The target is a peptidase A2 domain-containing protein from the Microgenomates group, possibly a single domain of it.

Target sequence: MKLKFPYESKPTLNFGNIPTIKLKIEVETPQGFIPLLFLFDTGADVTSLPISSAGKLGINLDKCPKEPMSGYEGGNVEVYLSKLNVKFNKQTFTIPCVFSPNENVPILLGRAGIITRFNIKLDAKNKEITFEEI

Starting minibinder sequence: GKRWELDFALVLNDEDPDGRPRYTVFAAEIDDDTDDVRYYHLGDTYDDPDDPAVRAEYQRKLDELAQ

Folding the sequences together gives this model.
């Protein structure tokens, strides 16, 4: 089974075009699975969501462990460690995630729990990413 | 054969101070024989995905794509 998403190449001043990969992933909440938009960031170890999103997902941050995690612009930020039950490509599984005080970016899908489940192909000619079951 | 579905994906960010949810709209092309799915971007909207008029508008875009 294969799942394919289109992507756009975003121009940059110094590094050429960089792909923007928008994925639809269903996430379990107290009201059931809801389809959410993620940006796939292969440079991210773990999936990251803003702290403000925890309530909609039914996640109590007071019960989550806190750990330092590397911030891009120097030093660590304190994040809450959690996990999401997701439905992707008709499969239901759990991925690790963090809730971060950085509220200014879209929800980022990281490598943990993802790259071990799928063979992933970027097709630059067709501007497409493919997720295939291992 | 193949069938098509509209999928609305909620965007979890705080860009709208009025709190209106935003959605990215996909067309999903589903191959019944393989269960393969290919997604296409149809657009973004603040409109209610449960509103029949909104769904009809995006269904037309999907139908143009699927011809």
């Amino acid at each position: 089974m294969k799942l394919k998403f289109p992507y756009e190449s975003k121009p940059t001043l110094n590094f050429g075009n960089i792909p923007t990969i928008k994925l639809k992933i269903e996430v379990e909440t107290p009201q059931g699975f809801i389809p959410l938009l993620f940006l796939f960031d292969t440079g991210a170890d773990v999936t990251s969501l803003p702290i403000s999103s925890a309530g909609k997902l039914g996640i109590n941050l007071d019960k989550c462990p806190k750990e330092p995690m590397s911030g891009y612009e120097g030093g660590n930020v304190e994040v809450y460690l959690s996990k999401l039950n997701v439905k992707f490509n008709k499969q239901t599984f759990t991925i690790p995630c963090v809730f971060s005080p950085n509220e200014n970016v879209p929800i980022l899908l990281g490598r943990a729990g993802i790259i071990t489940r799928f063979n992933i192909k970027l097709d630059a000619k067709n501007k497409e990413i493919t997720f295939e079951e291992i | 054969g193949k069938r098509w579905e509209l999928d609305f994906a909620l965007v979890l960010n705080d860009e709208d101070p009025d709190g209106r949810p935003r959605y990215t709209v996909f067309a999903a092309e589903i191959d019944d024989d393989t269960d393969d799915v290919r997604y296409y971007h149809l657009g973004d909207t603040y409109d209610d995905p449960d509103d029949p008029a909104v769904r009809a508008e995006y269904q037309r875009k999907l139908d143009e794509l699927a011809q």

All structures and effects described here come from computational prediction, not from measurement.

## Trial 1: L10E

L10E changes the first strand of the parent sequence (the best design so far). Binder Leu10 lies against target Leu36 and forms backbone hydrogen bonds with target Pro35 and Leu37. The change is expected to hurt greatly and is discarded. The variant cannot be placed reliably on the target, so its contacts are unknown. In this sequence, glutamate may not make up for the lost hydrophobic contact.

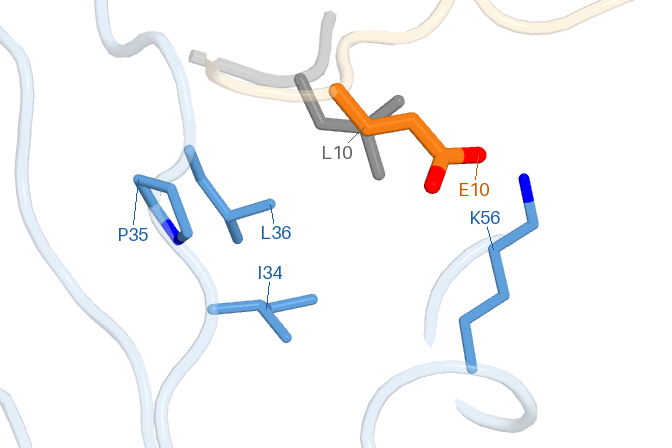
L10E overlaid on the parent pose, with the old side chain gray, the new one orange, and target Ile34, Pro35, Leu36 and Lys56 blue. Dashes in these pictures mark polar contacts in a single prediction; only those that persist from model to model count as bonds in the text.

## Trial 2: L10M

L10M replaces the same leucine, beside target Leu36, with a longer, unbranched side chain. This is also expected to hurt greatly. No dependable binding mode emerges to explain the result, but hydrophobicity alone appears insufficient here.

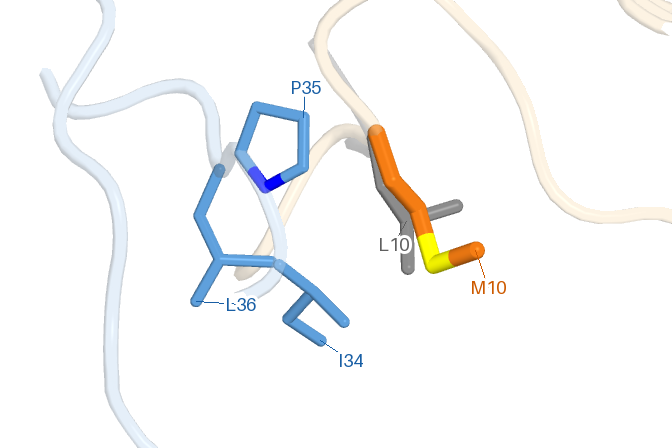
L10M overlaid on the parent pose, near target Ile34, Pro35 and Leu36.

## Trial 3: F26R, D36L and R38F

Binder Phe26 rests on target Lys24 and Leu37, binder Asp36 hydrogen-bonds to the backbone of target Lys2, and binder Arg38 touches target Lys4 and pairs with target Glu128. Together, F26R, D36L and R38F are expected to hurt severely. The complex is too uncertain to interpret. Losing either the aromatic packing or the polar bonds could be responsible.

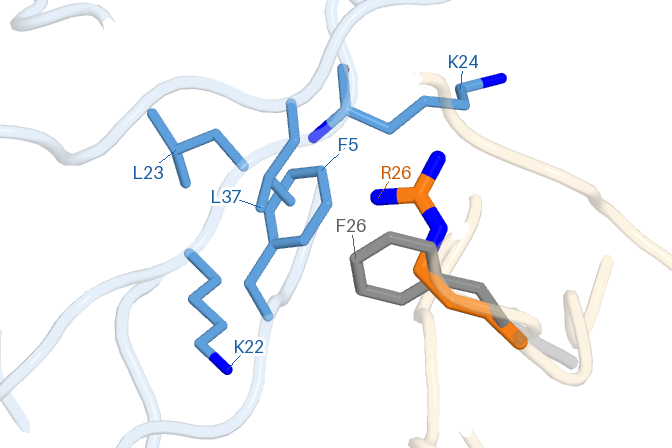
F26R overlaid on the parent pose, near target Phe5, Lys22, Lys24 and Leu37.

## Trial 4: F8Y, A9M and V11R

This trial combines F8Y, A9M and V11R. Binder Phe8 grazes target Pro35, binder Ala9 sits against target Lys24 and Leu37, and binder Val11 also meets that leucine. The set is expected to hurt greatly. The new residues keep these contacts, but Arg11 approaches the positive target Lys22. Binder Thr24 and Phe26 lose target Leu37, while binder Asn13 gains target Pro50. Repulsion and crowding are both plausible causes.

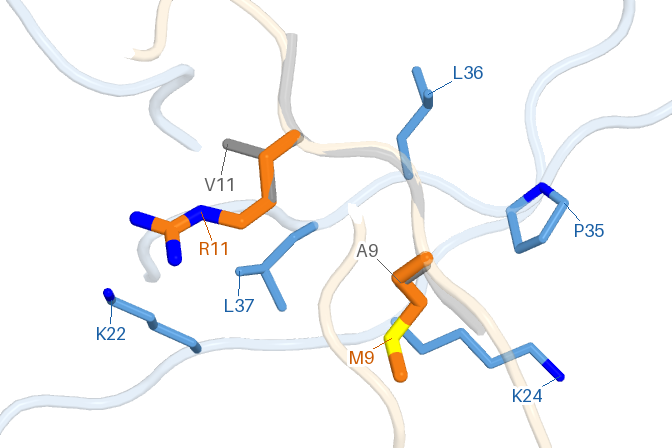
A9M and V11R beside target Lys22, Lys24 and Leu37.

## Trial 5: Y39M

Y39M removes a ring from the binder's third strand. Tyr39 contacts target Leu3, Phe5 and Lys24, hydrogen-bonds to that lysine, and pairs its backbone with target Lys4. Methionine is expected to hurt by a wide margin. It retains the backbone pairing and still reaches Phe5 and Lys24, but loses Leu3 and the hydrogen bond to Lys24. A flexible chain probably fills this site less well than a broad ring.

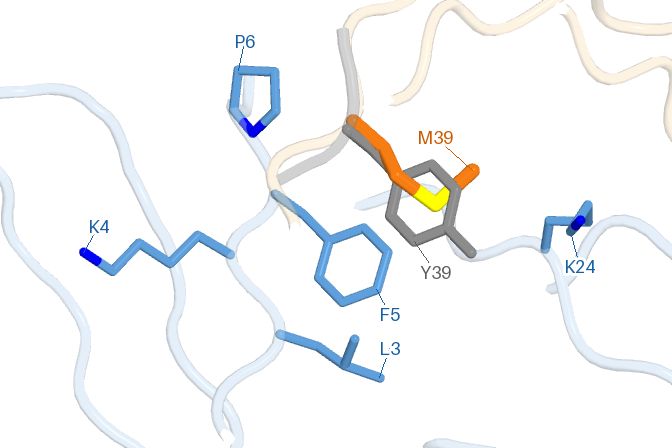
Y39M among target Leu3, Lys4, Phe5 and Lys24.

## Trial 6: D7G

D7G removes the side chain of binder Asp7, which lies against target Lys24 and forms a salt bridge with it. The change is expected to hurt greatly, and no reliable complex is predicted. The charge pair may be an anchor, although glycine could also loosen the first strand.

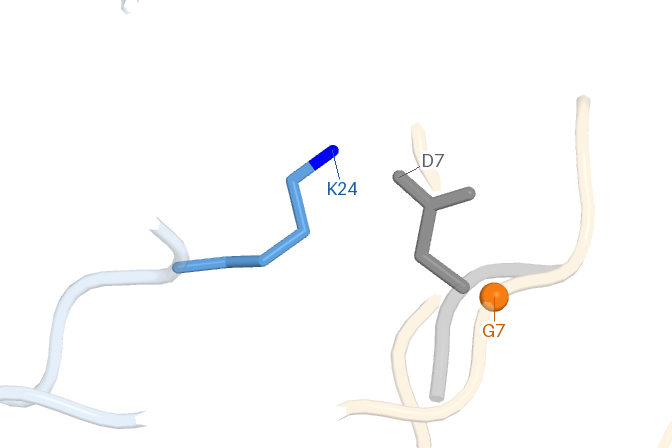
D7G overlaid on the parent pose, beside target Lys24.

## Trial 7: L10E, Y40H and H41E

L10E returns alongside Y40H and H41E. Binder Leu10 contacts target Leu36, whereas binder Tyr40 and His41 only brush target Pro6. The combination is expected to help and becomes the parent sequence.

Binder Glu10 keeps the backbone bonds and trades the Leu36 contact for a salt bridge with target Lys56. Binder His40 stays peripheral, and Glu41 pairs with target Lys22 despite lying against the negative target Glu8. The new charge pairs may contribute, but no single change can be credited. Since L10E alone is expected to hurt, its effect seems to depend on the accompanying changes.

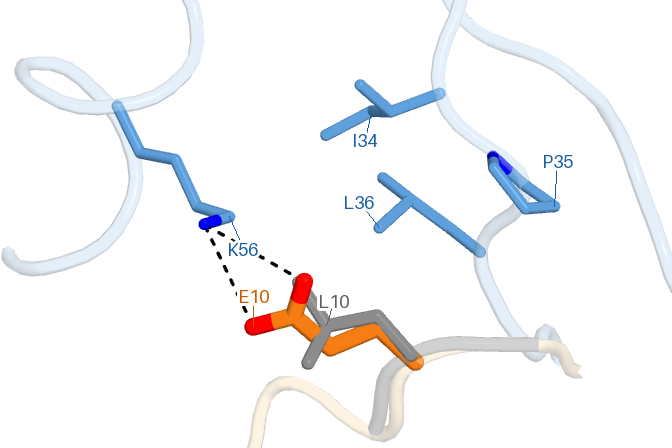
L10E beside target Pro35, Leu36 and Lys56.

## Trial 8: E57R

E57R reverses a charge in the binder's helix, where Glu57 has no consistent contact with the target. It is expected to help and is carried forward. Arg57 also stays off the interface, so contacts do not explain the gain. An effect on the binder's fold or net negative charge is possible.

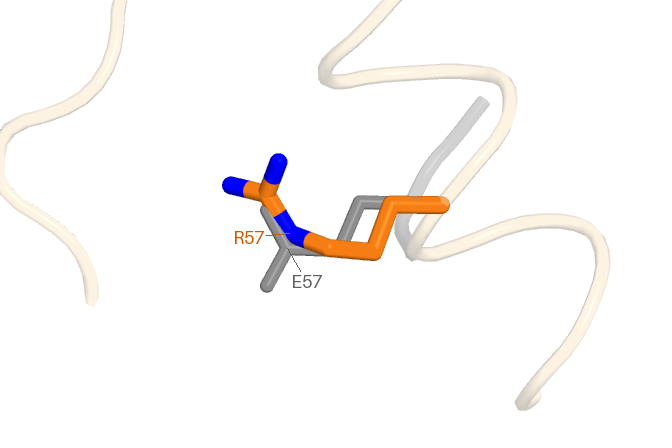
E57R, with no target residue close enough to draw.

## Trial 9: L12Y

L12Y enlarges a binder loop residue that touches target Leu36, Lys56 and Ile107. The change is expected to make little difference and is not kept. Tyr12 leaves Leu36 but adds target Pro50, Ser52 and Ser53, hydrogen-bonding to both serines. Elsewhere, binder Glu41 loses its salt bridge, so gains and losses may cancel.

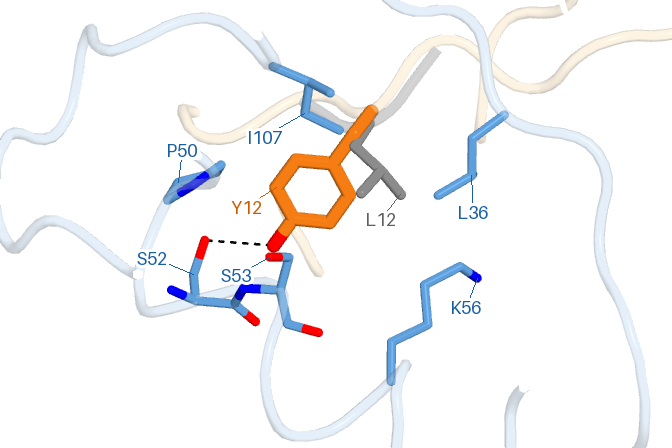
L12Y among target Leu36, Pro50, Ser52, Ser53, Lys56 and Ile107.

## Trial 10: E10V, F26K and E41V

E10V and E41V remove the binder's salt bridges to target Lys56 and Lys22, and F26K replaces the ring on target Lys24 and Leu37. These changes are expected to hurt greatly. Binder Val10 keeps only the backbone bonds, Val41 touches target Glu8, and binder Lys26 bonds to Glu8 and the Lys22 backbone. Binder Tyr39 also loses target Leu3 and its hydrogen bond to Lys24. The new polar bonds apparently cannot offset the combined losses.

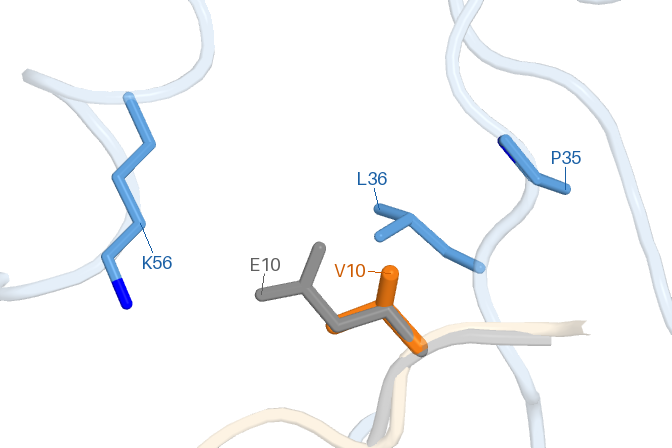
E10V beside target Pro35, Leu36 and Lys56.

## Trial 11: D14R

D14R reverses the charge of binder Asp14, a loop residue without a lasting target contact. It is expected to hurt. Arg14 reaches target Glu103 but forms no salt bridge. That contact does not account for the decline, which may instead reflect an altered loop shape.

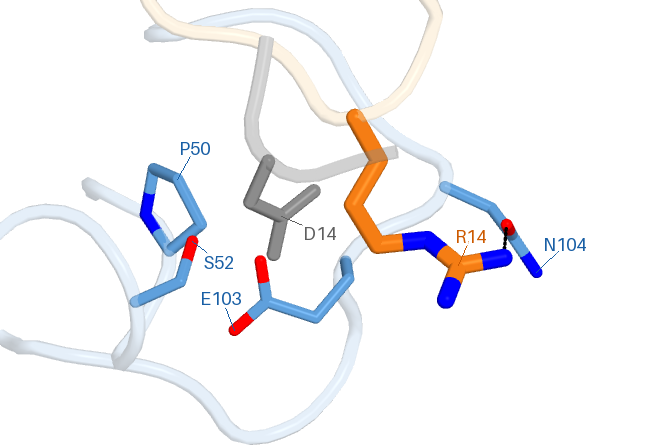
D14R near target Pro50, Ser52, Glu103 and Asn104.

## Trial 12: D7E, E10R and D35K

D7E, E10R and D35K alter binder acids paired with target Lys24, Lys56 and Lys90, respectively. Jointly they are expected to hurt severely. Binder Glu7 preserves its salt bridge, but Arg10 faces the like charge of target Lys56, and binder Lys35 leaves target Lys90 and only skims target Met1. The charge reversals are the likelier causes, though neither is tested alone.

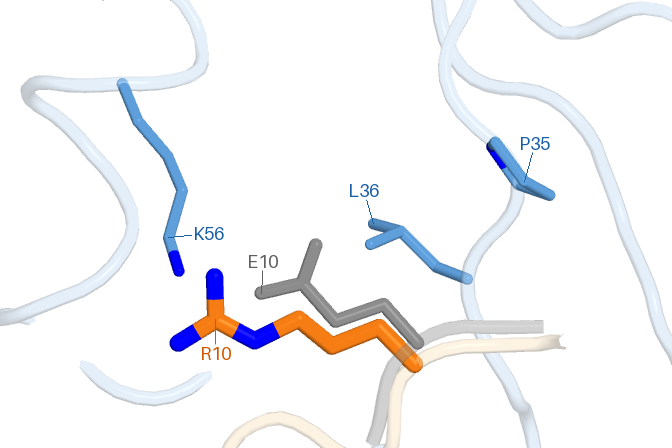
E10R beside target Pro35, Leu36 and Lys56.

## Trial 13: E41W

E41W puts a large ring where binder Glu41 sits near target Glu8 and pairs with target Lys22. The expected effect is neutral, and the parent sequence stands. Trp41 makes only glancing contact with target Pro6, which suggests that the Lys22 salt bridge is dispensable, perhaps because repulsion from Glu8 offsets it.

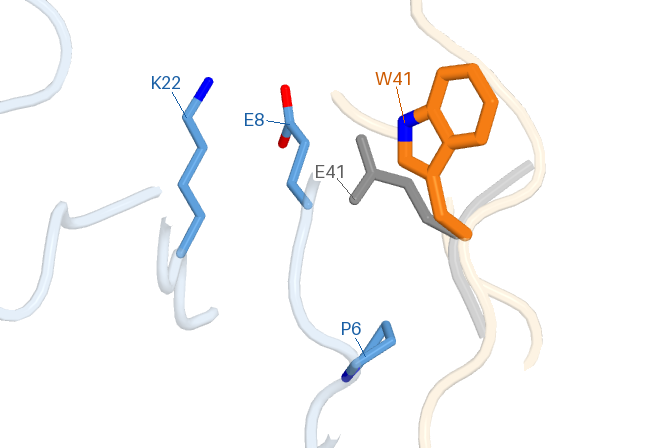
E41W near target Pro6, Glu8 and Lys22.

## Trial 14: Y39W

Y39W enlarges the binder ring that contacts target Leu3, Phe5 and Lys24. It is expected neither to help nor to hurt, so tyrosine stays. Trp39 keeps Phe5, Lys24 and the backbone bond to target Lys4, while losing Leu3 and the hydrogen bond to Lys24. Methionine loses the same contacts in the starting sequence and fares far worse, so aromatic bulk probably matters more than the hydroxyl.

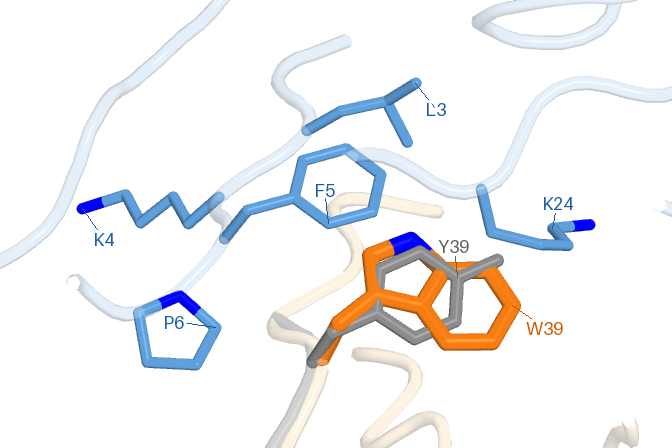
Y39W among target Leu3, Lys4, Phe5 and Lys24.

## Trial 15: Y39R

Y39R replaces that tyrosine, set against target Leu3, Phe5 and Lys24, with a positive residue. Arginine is expected to hurt greatly. It holds the backbone bond and the Phe5 contact but brings its charge close to Lys24. Repulsion likely compounds the loss of the ring.

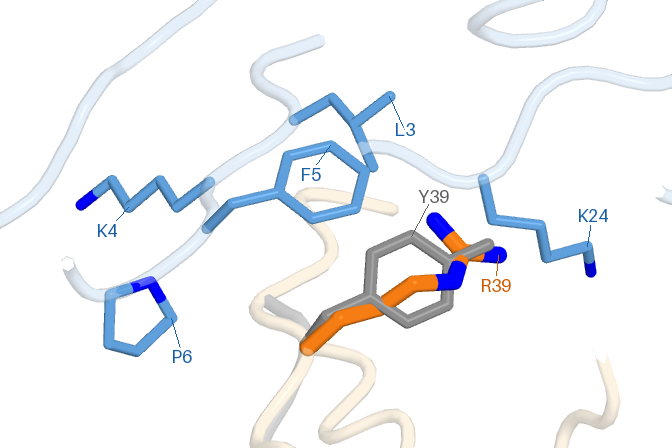
Y39R among target Leu3, Lys4, Phe5 and Lys24.

## Trial 16: I30T

I30T makes a residue in the binder's second strand smaller and more polar. Ile30 has no persistent partner on the target. The change is expected to help and joins the parent sequence. Thr30 has no such partner either, and binder Glu41 loses its bridge to target Lys22, so the contacts leave this gain unexplained.

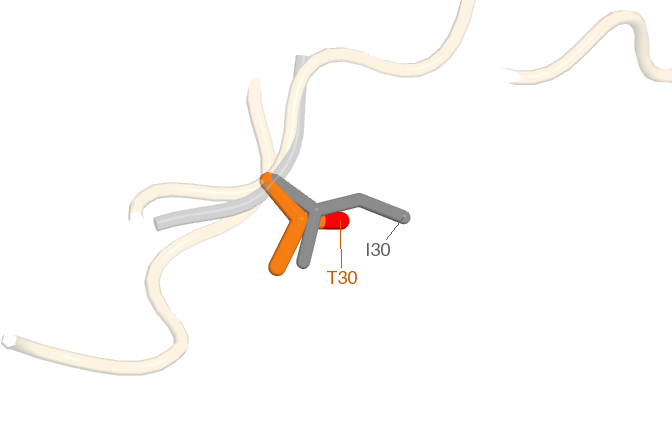
I30T, with no target residue within drawing range.

## Trial 17: E41R

E41R reverses the charge of binder Glu41, which lies near the negative target Glu8. No appreciable effect is expected, and glutamate is retained. Arg41 turns the repulsion into a salt bridge, but a pair at the interface edge may add little because water competes for both charges.

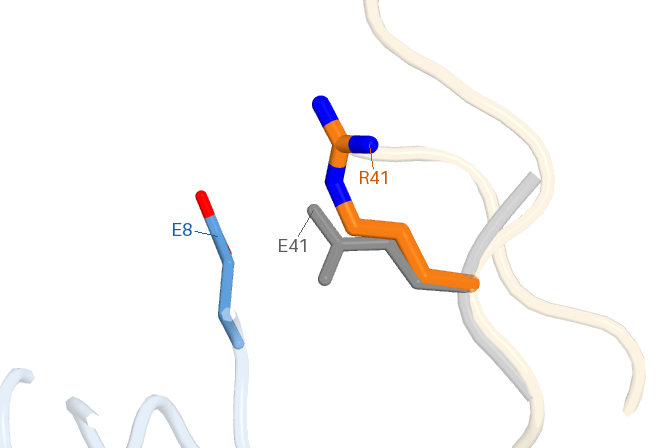
E41R beside target Glu8.

## Trial 18: F8E, E10D and D14G

In the parent sequence, Phe8 brushes target Pro35, binder Glu10 pairs with target Lys56, and binder Asp14 now touches target Val105. F8E, E10D and D14G together are expected to be about neutral and are not adopted. Binder Asp10 keeps the backbone bonds and salt bridge and adds target Leu36. Binder Glu8 and Gly14 make marginal contact, and Asn13 loses its hydrogen bond to target Ser52. Either acid appears able to serve at position 10.

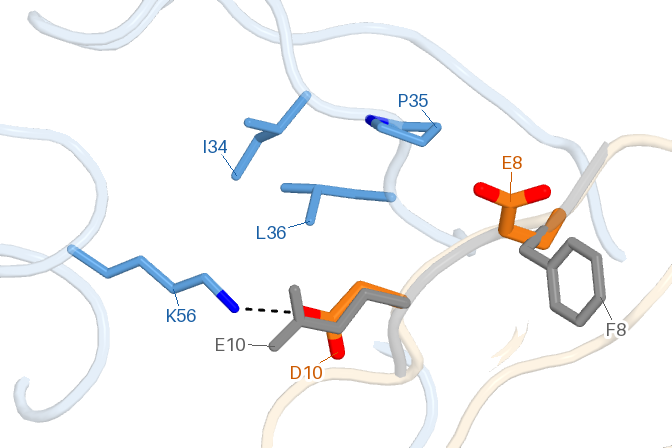
E10D and F8E near target Ile34, Pro35, Leu36 and Lys56.

## Trial 19: V11M, D35Y and Y39D

V11M alters a binder residue touching target Leu37 and Pro106, D35Y removes the acid paired with target Lys90, and Y39D removes the ring against target Leu3, Phe5 and Lys24. The set is expected to hurt greatly. No trustworthy arrangement of the complex results. Loss of the ring would fit earlier trials, but the other changes may contribute.

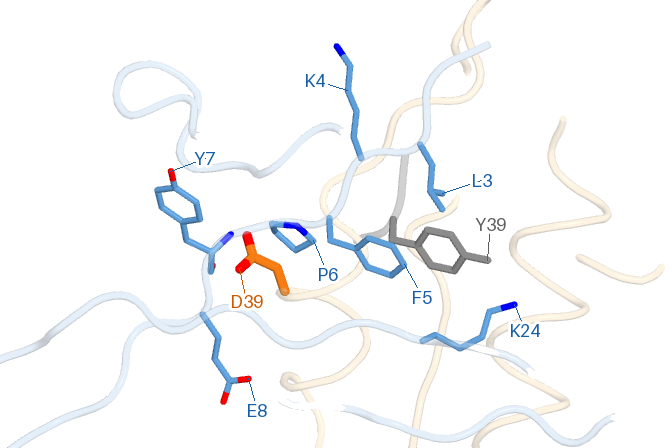
Y39D overlaid on the parent pose, near target Leu3, Phe5, Glu8 and Lys24.

## Final design

The best design is the sequence from trial 16, carrying L10E, I30T, Y40H, H41E and E57R. Together these changes are expected to help greatly relative to the start, and the interface is predicted with confidence.

Final sequence: GKRWELDFAEVLNDEDPDGRPRYTVFAAETDDDTDDVRYHELGDTYDDPDDPAVRARYQRKLDELAQ

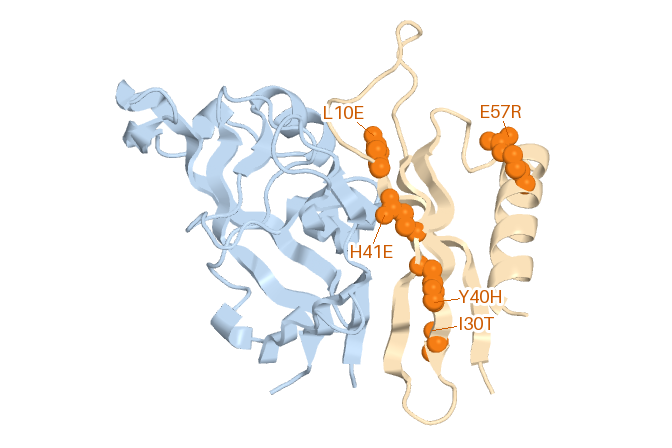
The final complex, with the target pale blue, the binder pale orange and side chains that differ from the start as orange spheres.

## What the predictions favor

The predictions favor a binder that pairs backbones with two target strands, joining binder position 10 to target Pro35 and Leu37, and binder positions 37 and 39 to target Lys2 and Lys4. At position 39 they favor tyrosine or tryptophan against target Phe5 and Lys24. Binder Ala9, Val11, Thr24 and Phe26 cover target Leu37, although changes to this patch are tested only in combinations.

Acids facing the target's lysines are also favored, most clearly binder Asp7 opposite Lys24. Binder Asp35 opposite Lys90 and an acid at position 10 opposite Lys56 fit the pattern, but Glu10 is unfavorable as a lone change to the starting sequence. Binder position 41 accepts varied side chains, position 12 accepts leucine or tyrosine, and Thr30 and Arg57 are expected to help from outside the interface.

The changes to avoid, on these predictions, are loss of the ring at binder position 39, glycine at 7, methionine at 10, arginine at 14 and, more tentatively, new positive charges facing target Lys24, Lys56 or Lys90.